The target is the UPF0102 protein ENP65_01200 from a Dehalococcoidia bacterium.

Target sequence: MSRTGEAGRQAERAARDYLVGQGYTVREVNFRTRLGEVDIIAEKDGCVVFVEVRARRAGGLAGPAESVTPRKLWRLVQAALEYRANRPELPPQVRFDFIGVELDGAGRPRRLDHIENILEAPPGLI

Starting nanobody, numbered sequentially along the chain: QVQLVESGGGLVQAGGSLRLSCAASGRTSSLKIMGWFRQAPGKERESVAAILLEVGFAHYADSVKGRFTISRDNSKNTVYLQMNSLKPEDTAVYYCAADEKLYDPDSDDYRYWGQGTQVTVSS

All structures and binding effects here are computed estimates that have not been tested by experiment.

What does L102F do to predicted affinity for the target? It raises it. In the binder's CDR3, Leu102 lies against the target's Leu35 and Gln78. Phenylalanine keeps both contacts and also reaches Leu81, so its broad ring probably covers this partly hydrophobic patch more fully. This design becomes the reference, the best so far, on which further substitutions are made.

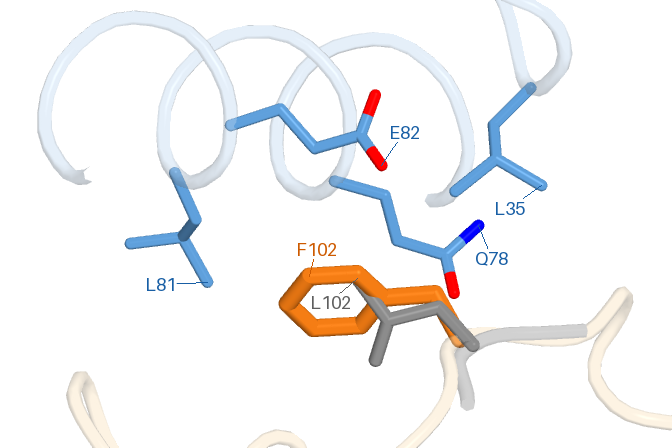
L102F beside the target's Leu35, Gln78 and Leu81, with the old side chain gray, the new one orange and target residues blue. Here and below, any dashes link polar atoms that lie close in one sampled model; the text counts only contacts that most of the models share.

What are L52I and F102L together likely to do to binding? They are predicted to diminish it greatly. In CDR2, Leu52 rests on the target's Trp74, Val77, Gln78 and Leu81, whereas isoleucine reaches only the first two. Leu102 lacks the ring's contact with target Leu35, and the binder's Val55 leaves Leu81. Packing thins in both loops, so the loss cannot be assigned to one substitution.

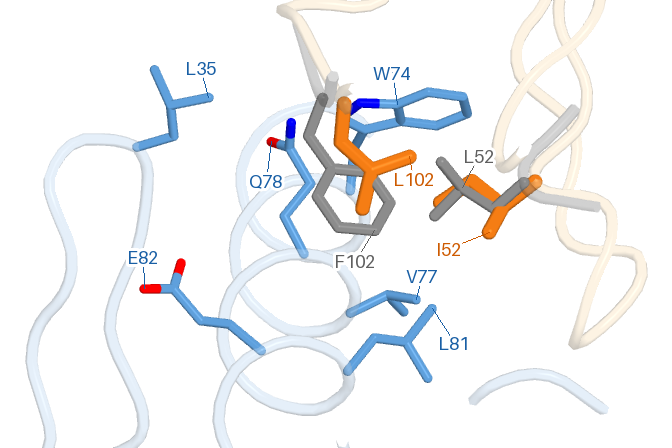
L52I and F102L with the target's Leu35, Trp74, Val77, Gln78 and Leu81.

Does L52F weaken the interaction with the target? Yes, the modeled interaction is far weaker. No reliable bound arrangement emerges, so there are no new contacts to read. Leu52 sits among four helical target residues, where a rigid ring may simply be too large.

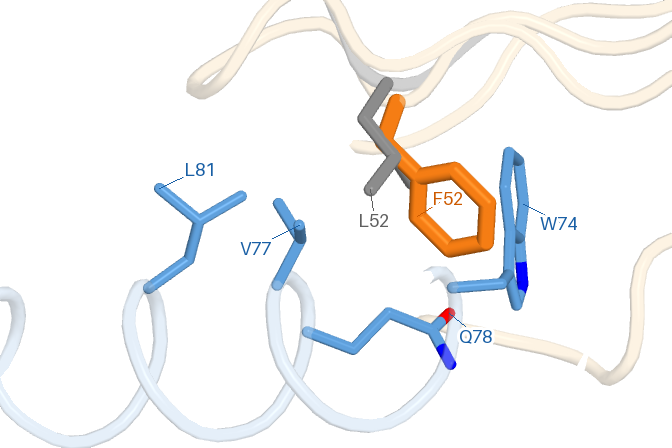
L52F overlaid on the reference pose, near the target's Trp74, Val77, Gln78 and Leu81.

Does predicted binding go up, down or stay flat with E54M and F102N? It goes sharply down. Glu54 in CDR2 lies on the target's Leu81 and forms a salt bridge with Arg84, while methionine only grazes target Gly124. Asn102 keeps target Gln78 and gains a backbone hydrogen bond with Arg34, but gives up Leu35 and Leu81. The binder's Leu52 also loses Leu81. One new hydrogen bond seems poor compensation for a charge pair and so much nonpolar contact.

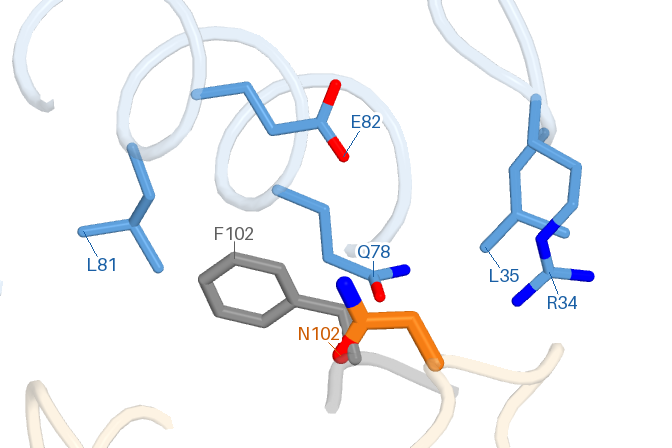
F102N with the target's Arg34, Leu35, Gln78 and Leu81.

Where does the design with L52I and E54D stand in predicted binding? It is level with the reference, which stays in place. Ile52 again touches only the target's Trp74 and Val77, while the shorter Asp54 preserves both the Leu81 contact and the Arg84 salt bridge. Isoleucine is therefore tolerable in this pairing, which suggests that removing Phe102 contributed to the earlier loss with L52I and F102L.

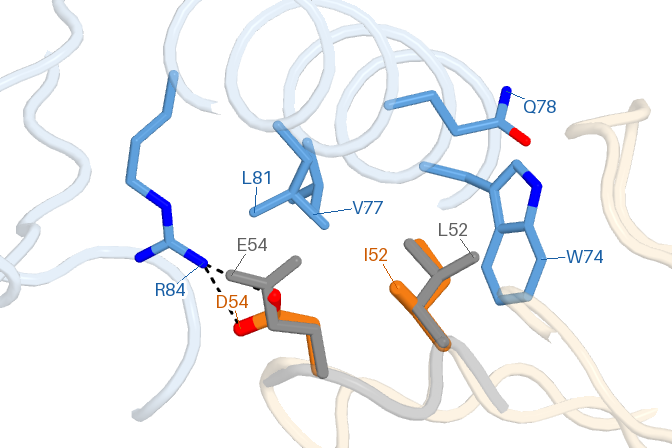
L52I and E54D with the target's Trp74, Val77, Leu81 and Arg84.

Can E54Q with Y103F be regarded as beneficial for engaging the target? No, the pair is predicted to be inconsequential and is not kept. Gln54 stays on the target's Leu81 without the salt bridge, and the binder's Leu52 slips off Leu81. In CDR3, Phe103 retains tyrosine's backbone hydrogen bonds to target Trp74 and Gln78, which need no side-chain hydroxyl. Unless the substitutions offset each other, neither that hydroxyl nor the charge at 54 is essential.

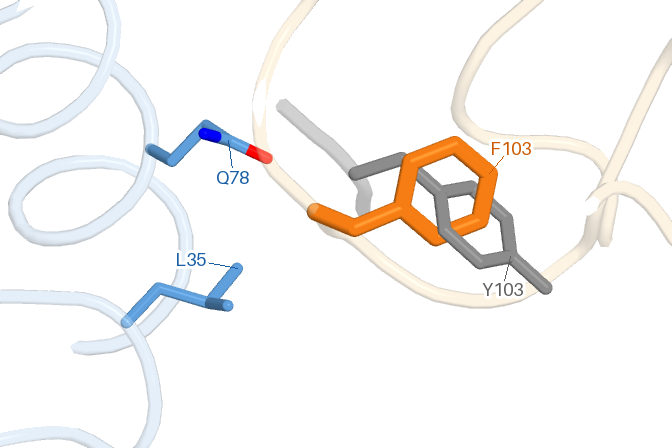
Y103F with the target's Leu35 and Gln78.

What does L52Y do to predicted affinity? It reduces it drastically. As with phenylalanine, the model cannot place the binder with confidence. Two aromatic residues now give the same result, supporting the inference that the space beside the target's Trp74 and Val77 suits a smaller, aliphatic side chain.

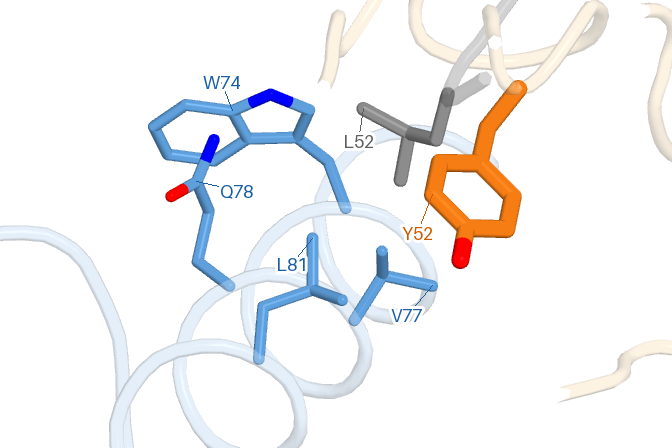
L52Y near the target's Trp74, Val77, Gln78 and Leu81.

What is E54L likely to do to binding? It is expected to diminish it. Leucine keeps the contact with the target's Leu81 but cannot pair with Arg84. Glutamine also lacked the salt bridge without an evident cost, so the likelier problem is a wholly nonpolar side chain next to a charged arginine.

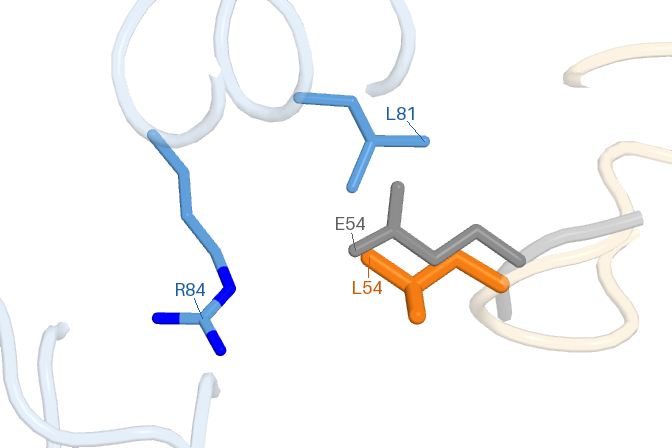
E54L with the target's Leu81 and Arg84.

Do F102N and Y103W weaken the interaction? Yes, the prediction is much weaker. Asn102 holds only the target's Gln78, and Trp103 lies against Arg34 without the backbone hydrogen bonds to Trp74 and Gln78. The binder's Glu54 loses its salt bridge and Leu52 leaves target Leu81, while Val55 picks up target Pro122 and Leu125. Such widespread changes suggest that the binder shifts on the surface, though either substitution could be responsible.

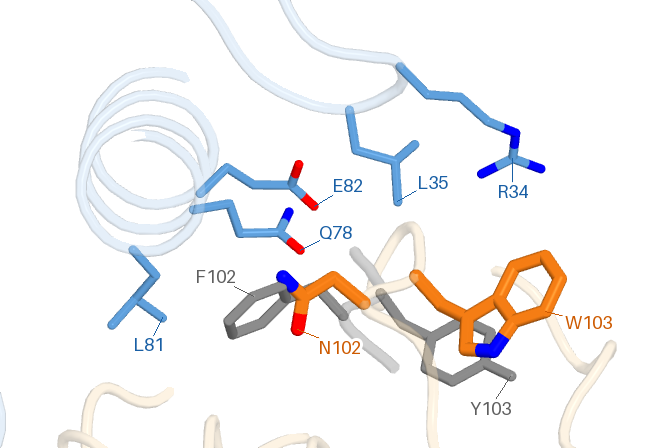
F102N and Y103W with the target's Arg34, Leu35, Gln78 and Leu81.

Up, down or flat: how does F57W affect modeled binding? It goes down. Phe57 in CDR2 nestles against the target's Leu73, Trp74, Val77 and Leu119. Tryptophan keeps only Trp74 and Leu119, so its larger double ring probably cannot settle as closely into this hydrophobic patch.

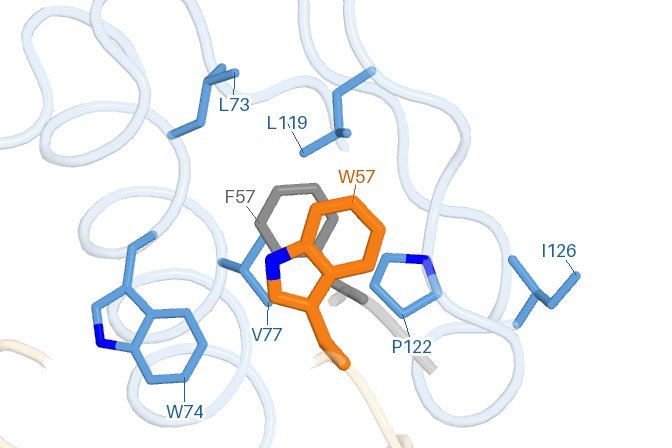
F57W with the target's Leu73, Trp74, Val77 and Leu119.

Where does F57Y stand relative to the reference? Its predicted binding is about level, and Phe57 stays. Tyrosine preserves the contacts with the target's Leu73, Trp74, Val77 and Leu119. A six-membered ring appears to be the shape that fits, and the hydroxyl makes no evident difference.

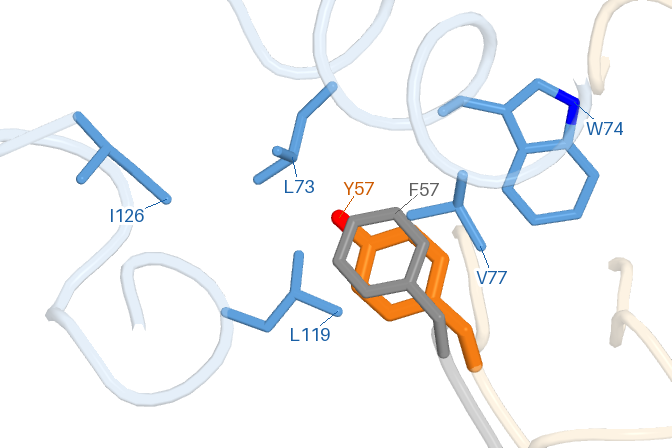
F57Y with the target's Leu73, Trp74, Val77 and Leu119.

Can D106F be regarded as beneficial? No, it is predicted to be highly detrimental. Asp106 in CDR3 forms a salt bridge with the target's Arg71, and with phenylalanine no dependable pose is found. Losing the charge, adding bulk at a polar site, or both could account for this.

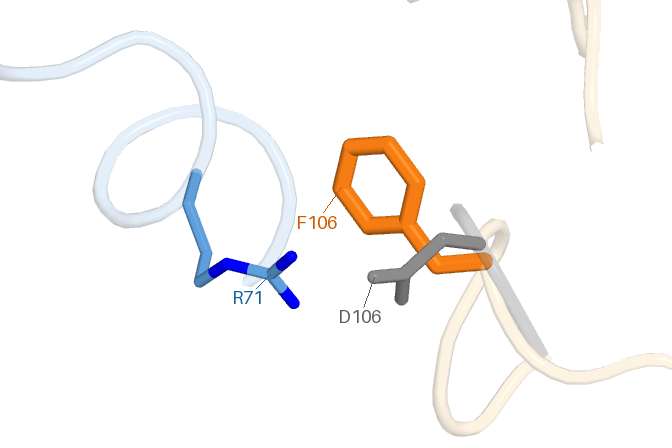
D106F overlaid on the reference pose, beside the target's Arg71.

What do F102L and D104G do to predicted affinity? They reduce it severely, and the bound arrangement becomes uncertain. In the reference, Asp104 forms salt bridges with the target's Arg71 and Arg75. Glycine can make neither and may loosen CDR3. The favorable ring at 102 is removed too, so the separate costs are unknown.

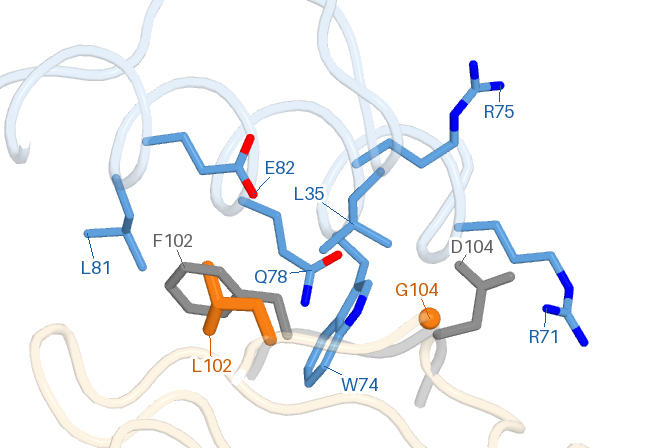
F102L and D104G with the target's Leu35, Arg71, Arg75, Gln78 and Leu81.

What is P105G likely to do to binding? Probably nothing, according to the model, and it is not carried forward. The binder's Pro105 rests on the target's Trp74, which glycine only brushes. This contact seems to contribute little, perhaps because several other binder residues surround the same tryptophan.

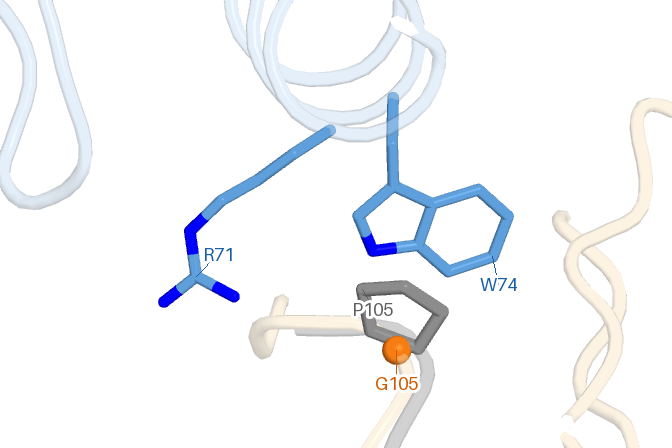
P105G with the target's Arg71 and Trp74.

Do F102N and D104S weaken the interaction? Yes, the computed interaction weakens greatly. Asn102 only skims the target's Arg34, Leu35 and Gln78. Ser104 makes faint contact with target Trp74 and Gln78 in place of its salt bridges, and the binder's Leu52 loses Leu81. Small neutral side chains apparently cannot sustain the combined packing and charge pairing of this loop.

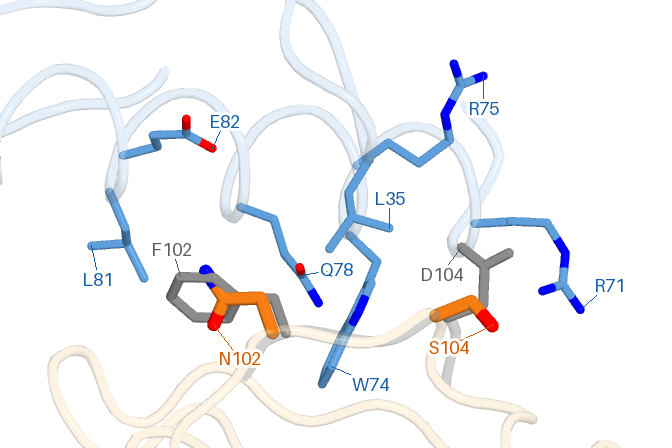
F102N and D104S with the target's Leu35, Arg71, Trp74, Arg75, Gln78 and Leu81.

Up, down or flat: how does A50F affect predicted binding? It goes far down, with no trustworthy pose. Ala50 in CDR2 sits directly against the target's Trp74. Its small methyl group probably leaves room for the tryptophan, room that a phenyl ring would take away.

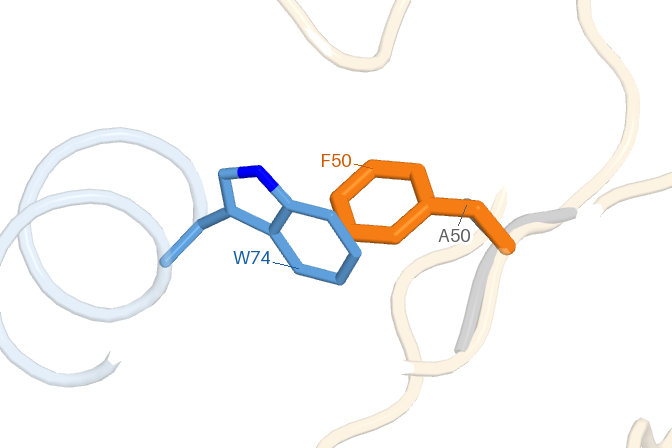
A50F overlaid on the reference pose, beside the target's Trp74.

Where does the design with Y103K and D104E stand in predicted binding? It is ahead and becomes the new reference. Lys103 keeps the backbone hydrogen bonds to the target's Trp74 and Gln78, and Glu104 keeps the salt bridges to Arg71 and Arg75. The binder's Pro105 now also touches Arg71. The longer acid may let the loop sit more comfortably, but the contacts change too little to explain the gain or credit either substitution.

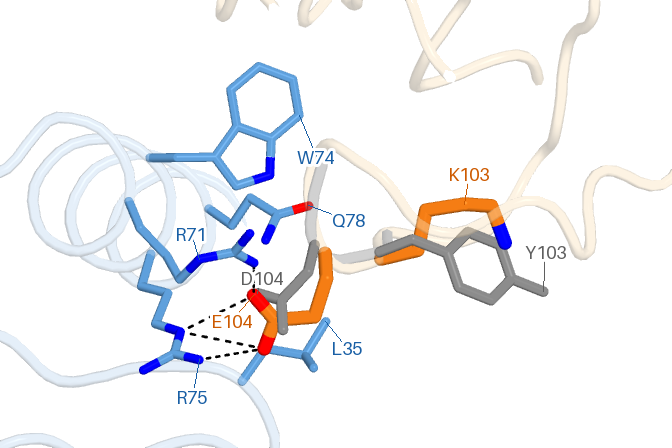
Y103K and D104E with the target's Arg71, Trp74, Arg75 and Gln78.

The best design overall carries L102F, Y103K and D104E. It is predicted to bind far better than the starting nanobody, with moderate confidence in the modeled interface.

Final sequence: QVQLVESGGGLVQAGGSLRLSCAASGRTSSLKIMGWFRQAPGKERESVAAILLEVGFAHYADSVKGRFTISRDNSKNTVYLQMNSLKPEDTAVYYCAADEKFKEPDSDDYRYWGQGTQVTVSS

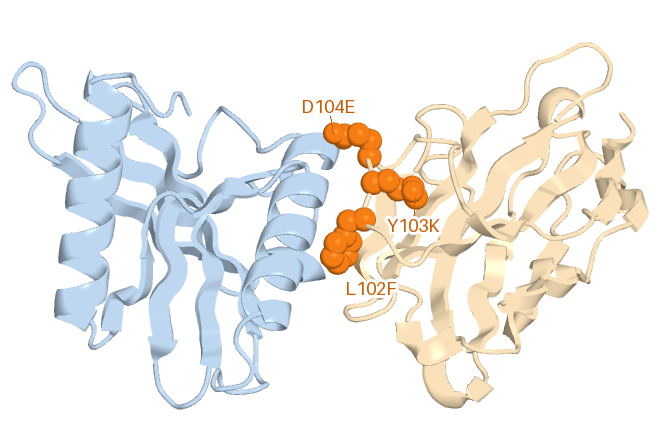
The final complex, with the target pale blue, the binder pale orange and the side chains at substituted positions 102, 103 and 104 as orange spheres.

The predictions favor a binder that fits closely around the target's Trp74, which is touched by the binder's Ile33, Ala50, Leu52, Phe57, His59 and Pro105. They favor a small residue at 50, an aliphatic one at 52, and phenylalanine or tyrosine at 57. Phenylalanine is preferred at 102, against target Gln78 and Leu81. Position 103 contributes backbone hydrogen bonds and keeps them as tyrosine, phenylalanine or lysine.

Around this core, the models favor acidic residues at binder positions 104 and 106, facing the target's Arg71 and Arg75, and an acidic or polar residue at 54, near Arg84. The best combination tried pairs Lys103 with Glu104. The predictions argue against aromatic rings at 50, 52 or 106, tryptophan at 57, leucine at 54, and combinations that give up the ring at 102 or the acid at 104.